The surface this nanobody covers is a mostly helical patch on a LAGLIDADG homing endonuclease domain-containing protein from the Microgenomates group. Hydrophobic side chains lie among lysines and arginines there, bordered by loops, one of them near the target's N-terminus.

Target sequence: MGSSRRVNPTALAYIAGFLDGDGCIKARLDKQPNNKFGWRTRIAVSFTQHTRNRHVLDWIYSQLRNGSIADYPSKNLSEYVITDSKFVERLLKGLKLYVVNKFKQLDLALQLLILKDRFKNKDSFNKGLELALQIRGLNHYHKKHFSSNPVTTDMEGTR

Starting nanobody: QVQLQESGGGLVQAGGSLRLSCAASGFTVSNALVGWYRQAPGKEREFVAAIRPTGLTTYADSVKGRFTISRDNAKNTVYLQMNSLKPEDTAVYYCAAERVEDLDVDEYWGQGTQVTVSS

Here is the predicted structure of the unmutated complex.
């Protein structure tokens, strides 16, 4: 049979909506002492839910079939994380058609990911670092302004 | 076979208006991200405006408030209404479309239409 699972547009639109609400496009700065520039910039996509709603993350995983889900029982939190750079790039290109709230972070993340020589070329490394810091700043802004009531800690899984 | 055909360019006085059209064949415009880009001589191509399958629109800061992107699904056509034109808007304007199937993105470009704004 050679048929493969496909991510249809309806599923992709739903996942984009979930990313806008309970997901994050993370820019990671990993210290790598043996690297030419001492740092490695990466992009990850994550989705979070209260553990009682983990089935939503399981469904998203069933559609994407990439990444891993972890449970944090002490926090009643589950997190689905996708880190494979080639897959993340493909996923973000598809989500670009549907995201509303996080389009800026998505666009910056794609700009970083297309800098394939950012680990070898100084100018590309510096540009990648600037993009990563912009993404982190936007994530801080969203967290500050959309999880704005500190007395309602039950918003931990809804970013 | 996918095609994008731009029309509506030309010469216009500063402060004037033009409407660009992008007629699509081979796909349905409401299922794609369709946008306008422009390139002035000696400069890099820059984003102008886009409309997504959801109907949401995005504009470059330099054209916000003066340009309006819209879509006519019956004619399978996307428009760019350009008002209060400035000499700085002089460029070749390109229509482009992005489609997604199984996380693969296909990108298509028109041949471009010249817009010249005289002072």
């Amino acid at each position: 049979m050679g048929s493969s699972r496909r991510v249809n547009p309806t599923a992709l639109a739903y996942i984009a909506g979930f990313l806008d609400g309970d997901g994050c496009i993370k820019a990671r700065l990993d210290k790598q002492p043996n690297n030419k520039f001492g740092w490695r910039t990466r992009i990850a996509v994550s989705f979070t839910q209260h553990t009682r709603n983990r089935h939503v993350l399981d469904w998203i995983y069933s559609q994407l079939r990439n990444g891993s889900i972890a449970d944090y029982p002490s926090k009643n939190l589950s997190e689905y994380v996708i880190t494979d750079s080639k897959f993340v790039e493909r996923l973000l290109k598809g989500l670009k058609l549907y995201v509303v709230n996080k389009f800026k972070q998505l666009d910056l993340a794609l700009q970083l990911l297309i800098l394939k020589d950012r680990f070898k070329n100084k100018d590309s490394f510096n540009k990648g670092l600037e993009l990563a810091l912009q993404i982190r700043g936007l994530n801080h802004y969203h967290k500050k302004h959309f999880s704005s009531n500190p007395v309602t800690t039950d918003m931990e899984g809804t970013r | 076979q996918v095609q994008l055909q731009e029309s509506g360019g030309g010469l216009v006085q500063a402060g004037g208006s033009l409407r660009l059209s992008c007629a699509a064949s081979g796909f349905t415009v409401s299922n794609a991200l369709v946008g306008w880009y422009r390139q002035a001589p000696g400069k890099e191509r820059e984003f102008v405006a886009a409309i997504r399958p959801t109907g949401l629109t995005t504009y470059a800061d330099s054209v916000k408030g003066r340009f309006t992107i819209s879509r006519d699904n019956a004619k399978n056509t996307v428009y760019l209404q350009m008002n209060s034109l400035k000499p700085e808007d002089t460029a070749v304007y390109y229509c482009a479309a992005e489609r997604v199937e199984d996380l693969d993105v296909d990108e298509y470009w028109g041949q471009g239409t010249q817009v010249t704004v005289s002072s």

Nothing here is measured in a laboratory: structures and effects on binding are all computed. Residues are numbered sequentially along each chain, not by an antibody scheme.

At the start, the binder's CDR1 and CDR2 loops meet the target between K96 and F103, while CDR3 reaches R6, V7, L12 and the helix around R90. Each round makes one or more swaps in the parent sequence, meaning the best binder so far.

## Round 1

What happens when CDR2 takes R52W+L56V?

Prediction: The pair is deleterious and is dropped. In the parent sequence, R52 lies against target L97 and F103 and hydrogen-bonds to the V99 backbone, while binder L56 touches target V100. The variant cannot be placed reliably, so neither the bulky tryptophan nor the shorter valine can be singled out.

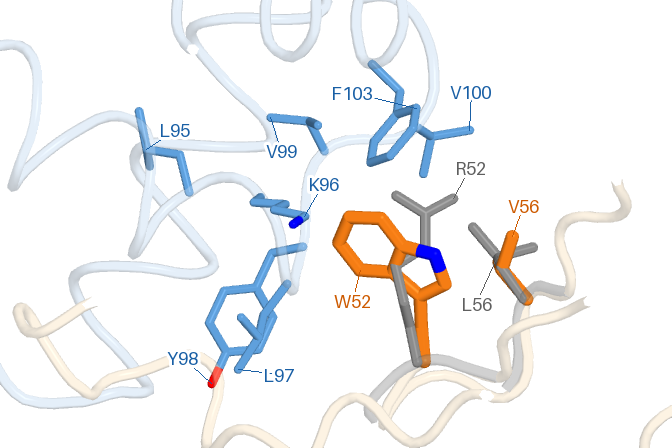
R52W+L56V is overlaid on the earlier pose near target L97, V99, V100 and F103, with old side chains gray, new ones orange and target residues blue. The close-ups each come from a single predicted structure, whose polar contacts are dashed; the text goes by what most predictions agree on, which may be fewer bonds.

## Round 2

How does E98Y in CDR3 fare?

Prediction: It is deleterious, and E98 stays. The glutamate forms a salt bridge with target K96, which an uncharged tyrosine cannot do. That loss is a plausible cause, although the variant's own pose is uncertain.

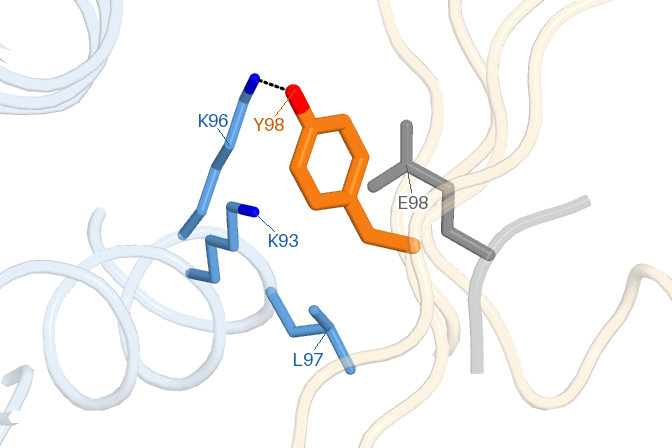
E98Y is shown with target K93, K96 and L97.

## Round 3

What does L56F do in CDR2?

Prediction: This swap is beneficial and enters the parent sequence. Leucine touches only target V100, whereas phenylalanine reaches both V100 and F103. The larger aromatic side chain probably covers this hydrophobic patch better, enough to outweigh the loss of binder R52's hydrogen bond to the target V99 backbone.

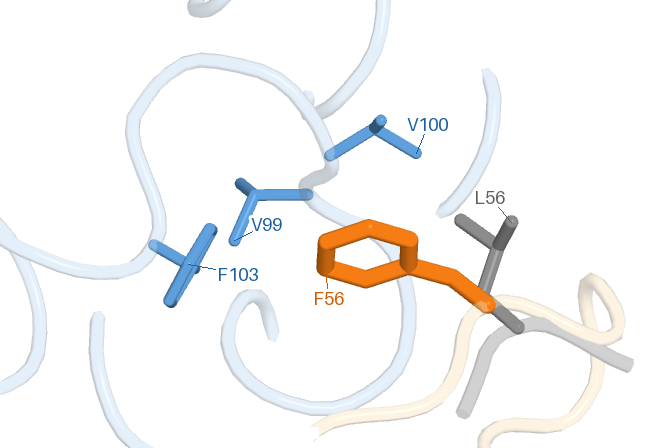
L56F appears beside target V99, V100 and F103.

## Round 4

What follows from D102G in CDR3?

Prediction: The effect is beneficial, and G102 is carried forward. Aspartate rests against target R6 and hydrogen-bonds with V7 and R90, while glycine only grazes R6, V7 and L12. Next door, however, binder L103 gains contact with target R90. Glycine's flexible backbone may let the loop settle better, since its own contacts do not explain the gain.

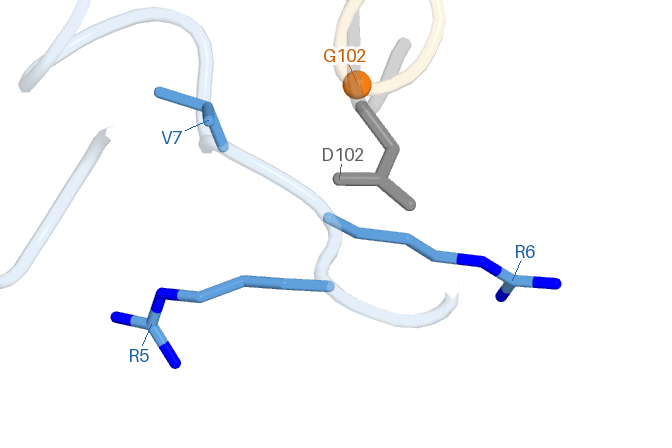
D102G is shown with target R5, R6 and V7.

## Round 5

How does the design respond to T54N in CDR2?

Prediction: The swap is strongly deleterious and is discarded. T54 only brushes target Y98 in the parent sequence, yet with asparagine the binder has no dependable pose. So light a contact does not account for the drop; the branched threonine may help shape the loop.

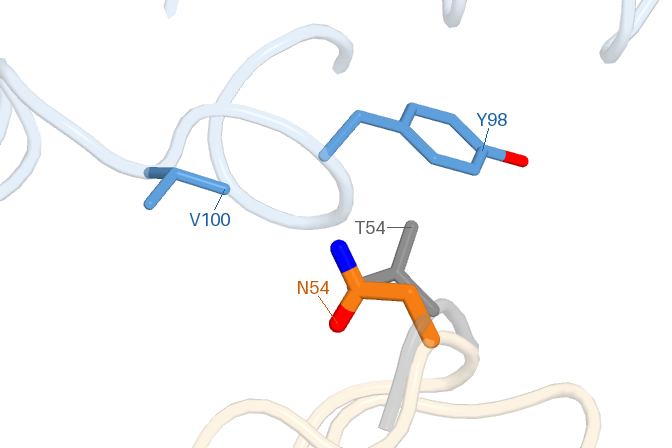
T54N appears with target Y98 and V100.

## Round 6

What comes of F56L+G102N, spanning CDR2 and CDR3?

Prediction: Together they are strongly deleterious, so the parent sequence stands. L56 keeps no steady hold on the target, and binder T58 loses its contact with target F103. N102 recovers aspartate-like contacts with target R6, V7 and R90, and binder R52 again engages target V99 and F103. These gains do not compensate, consistent with the earlier preferences for F56 and G102.

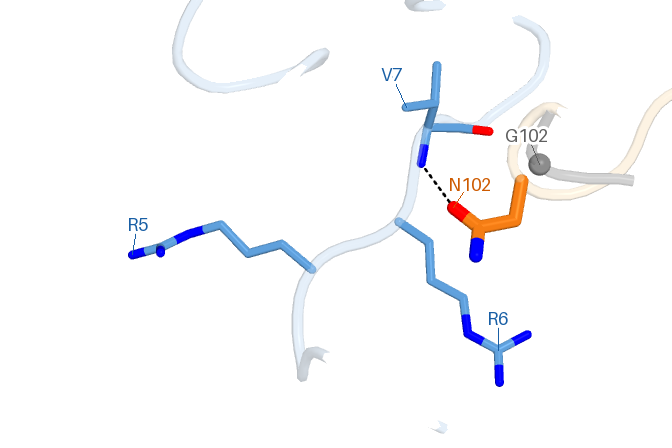
G102N is shown beside target R5, R6 and V7.

## Round 7

What is the effect of L103A+V105Y in CDR3?

Prediction: It is strongly deleterious, and neither swap is kept. Binder L103 nestles among target L12, F87, R90 and L91, and binder V105 leans on target K93. The variant's placement is unresolved. Alanine may leave a hydrophobic hollow unfilled, tyrosine may crowd its site, or both.

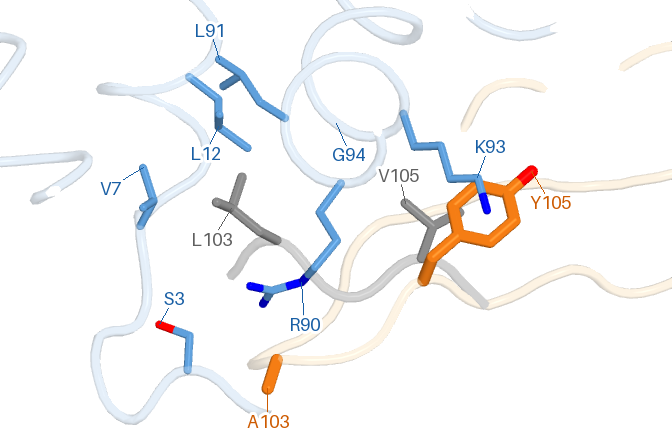
L103A+V105Y is overlaid on the earlier pose near target L12, R90, L91 and K93.

## Round 8

How do the adjacent CDR3 swaps G102M+L103G fare?

Prediction: The combination is strongly deleterious and is set aside. No trustworthy complex emerges. Glycine removes the side chain that meets target L12, F87, R90 and L91, while methionine adds bulk where the parent sequence has none. Either could be responsible.

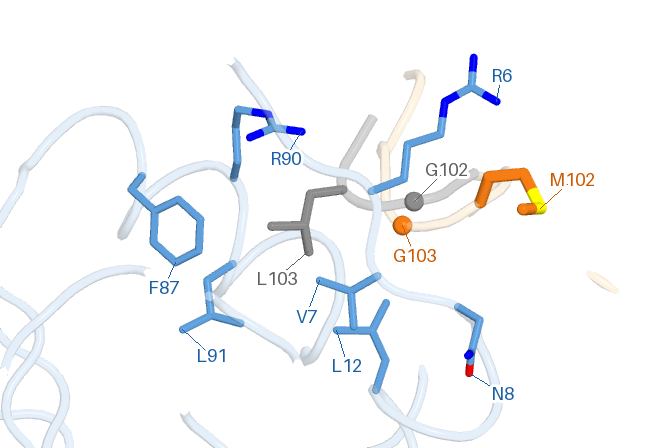
G102M+L103G appears with target R6, V7, L12, F87, R90 and L91.

## Round 9

What if CDR2 carries P53S+F56N?

Prediction: The result is strongly deleterious, leaving the parent sequence unchanged. Binder P53 sits against target L97 and Y98, and binder F56 against target V100 and F103. Small polar side chains probably suit these largely hydrophobic partners poorly, but the variant has no reliable pose and the two effects cannot be separated.

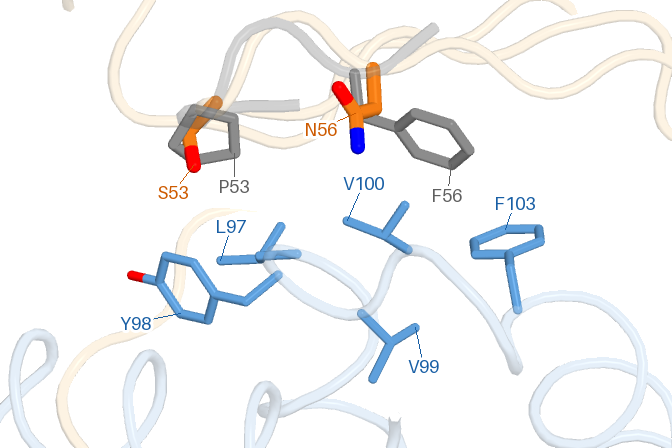
P53S+F56N is shown with target L97, Y98, V100 and F103.

## Round 10

Where does G102T+L103I in CDR3 lead?

Prediction: This pair is strongly deleterious and is not retained. T102 presses on target R6, and I103 keeps target F87, R90 and L91 but loses L12. The contact changes are modest for so large a drop. Both new residues branch close to the backbone, which may restrict the loop.

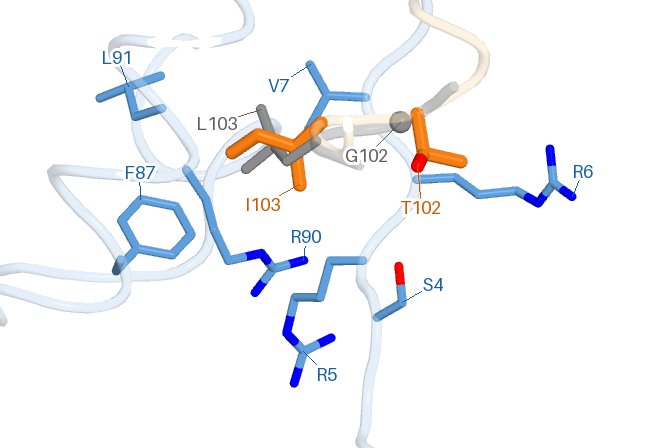
G102T+L103I appears beside target R6, V7, F87, R90 and L91.

## Round 11

What does L33F change in CDR1?

Prediction: It is strongly deleterious, so L33 remains. Phenylalanine keeps leucine's contacts with target K96 and L97 and adds F103. Binder F47 also reaches target F103, binder R52 hydrogen-bonds to the target V99 backbone, and binder D61 forms a salt bridge with target K104. However, binder F56 loses target F103. The larger ring may disturb a better arrangement despite the added contacts.

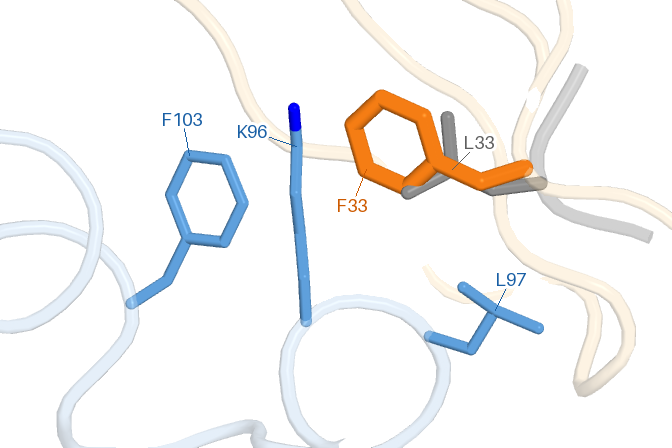
L33F is shown with target K96, L97 and F103.

## Round 12

How does P53F in CDR2 turn out?

Prediction: Strongly deleterious, this swap goes no further. Proline's compact ring fits against target L97 and Y98, whereas the phenylalanine variant cannot be positioned with confidence. Hydrophobicity alone seems insufficient, and proline's size or backbone rigidity may matter.

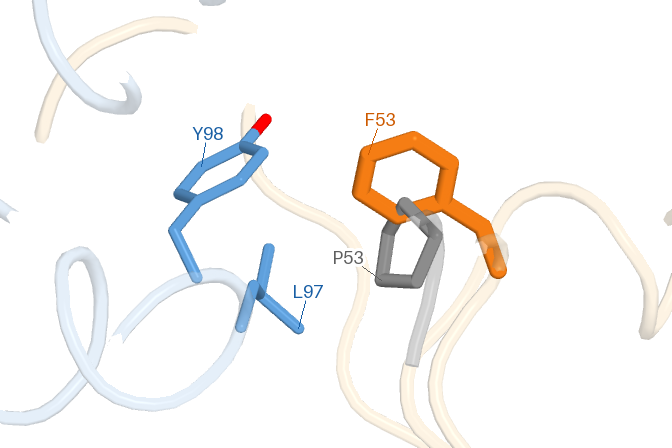
P53F appears next to target L97 and Y98.

## Round 13

What happens with F56Q in CDR2?

Prediction: The change is strongly deleterious, and F56 is kept. Glutamine offers a flexible chain and a polar amide in place of the ring covering target V100 and F103. It probably matches that patch poorly, though its contacts cannot be read from the uncertain pose.

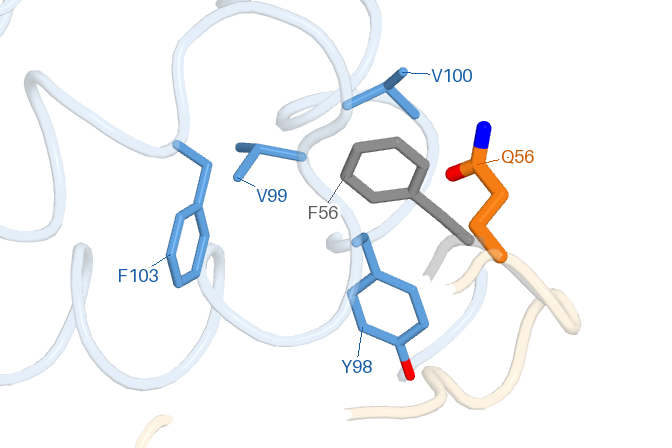
F56Q is shown with target Y98, V99, V100 and F103.

## Round 14

What does the charge reversal E98R do in CDR3?

Prediction: It is deleterious and is left behind. The salt bridge to target K96 disappears, and arginine only skims K96 and L97. Together with the tyrosine result, this suggests that negative charge is what serves this position.

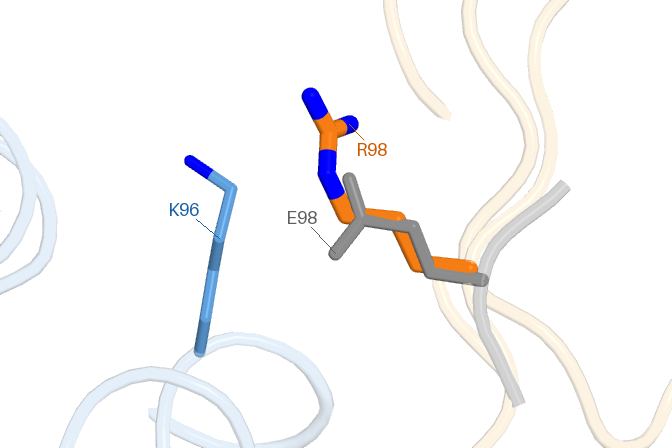
E98R appears beside target K96.

## Round 15

How does CDR3 respond to V100A+D106S?

Prediction: The pair is beneficial, and both swaps join the parent sequence. Binder V100 rests on target G94 and L97, while alanine makes only glancing contact with L97. Binder position 106 has no lasting target contact before or after. The contacts do not explain the gain, and neither swap can be credited alone.

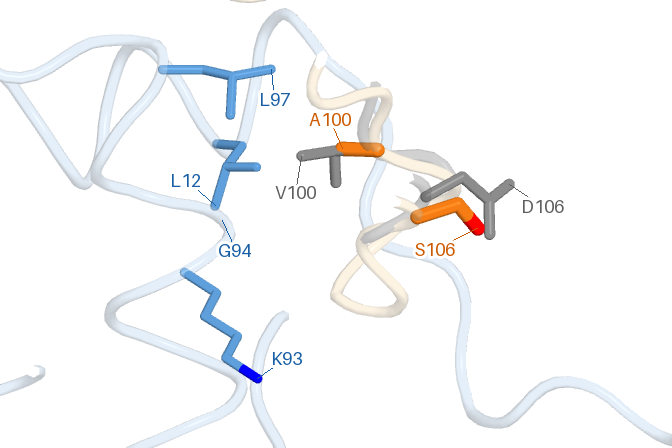
V100A+D106S is shown with target L12, K93, G94 and L97.

## Round 16

What results from T58N in CDR2?

Prediction: The outcome is deleterious, so T58 stays. Both threonine and asparagine lie against target F103, leaving the cause unclear. Threonine's methyl group may be a better partner for the aromatic ring than an amide is.

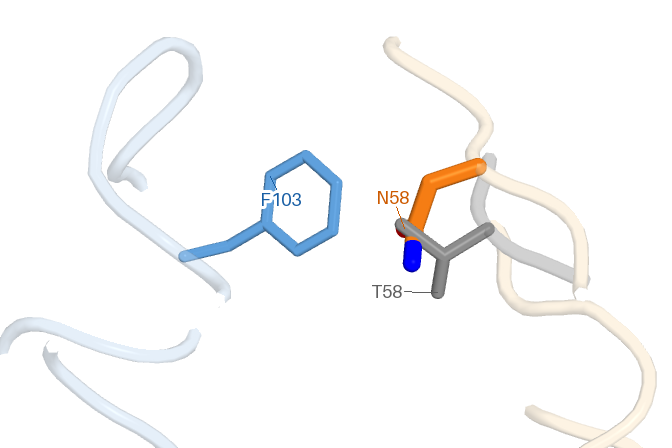
T58N appears with target F103.

## Round 17

What about N31K in CDR1?

Prediction: This swap is roughly neutral, and the parent sequence keeps N31. Either side chain makes only faint contact with target L97. The position seems peripheral enough to tolerate the extra length and charge.

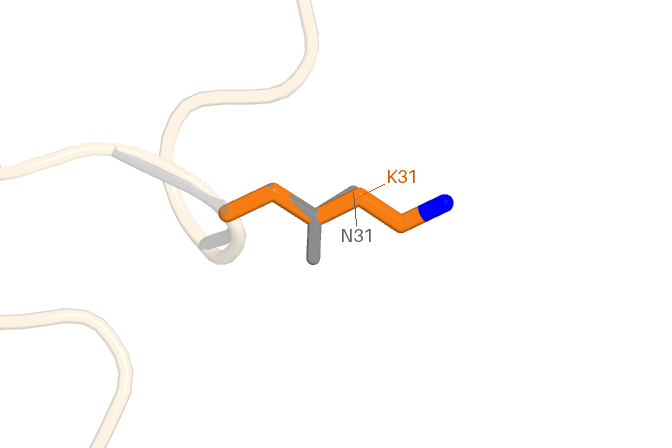
N31K is shown with no target residue close enough to draw.

## Round 18

How does F56T in CDR2 compare?

Prediction: It is deleterious and is not adopted. Threonine hardly reaches target V100 and misses F103, both of which phenylalanine covers. It is probably too small to span the patch.

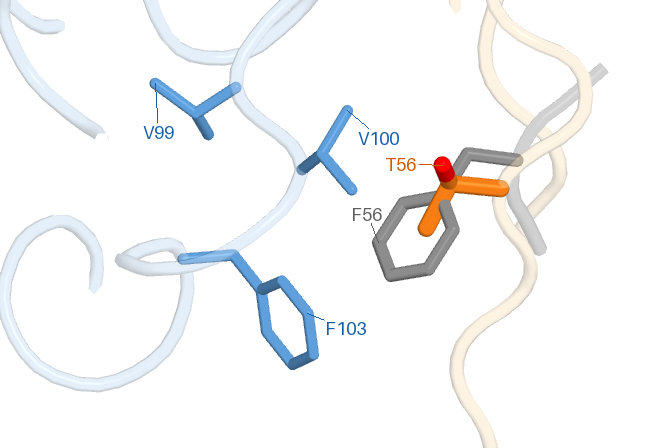
F56T appears beside target V99, V100 and F103.

## The resulting design

The best design overall carries L56F+V100A+D102G+D106S. It is predicted to be far better than the start, and its interface is modelled with confidence.

Final nanobody: QVQLQESGGGLVQAGGSLRLSCAASGFTVSNALVGWYRQAPGKEREFVAAIRPTGFTTYADSVKGRFTISRDNAKNTVYLQMNSLKPEDTAVYYCAAERAEGLDVSEYWGQGTQVTVSS

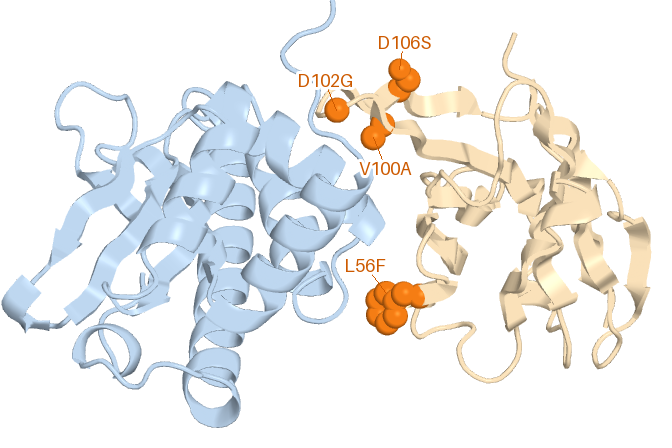
The final complex shows the target in pale blue and the binder in pale orange, with side chains that differ from the start as orange spheres.

What does this target want from a binder?

The predictions favor hydrophobic contact in two areas. In one, binder F56 spans target V100 and F103, with binder T58 also on F103, while the binder's L33 and P53 cover target K96 to Y98. In the other, binder L103 meets target F87, R90 and L91, with binder V105 nearby on target K93, although these two are only ever changed in paired swaps.

Acidic binder residues complement the target's positive charges: E98 pairs with target K96, E101 with target R6 and D104 with target R90. Of these, only E98 is tested, and both replacements do worse. Elsewhere in CDR3 the predictions favor small residues: glycine at 102, and alanine at 100 together with serine at 106.

They disfavor smaller or polar side chains at binder position 56, phenylalanine at 33 or 53, asparagine at 54 or 58, and loss of the negative charge at 98. Extra contacts alone do not make a better predicted design.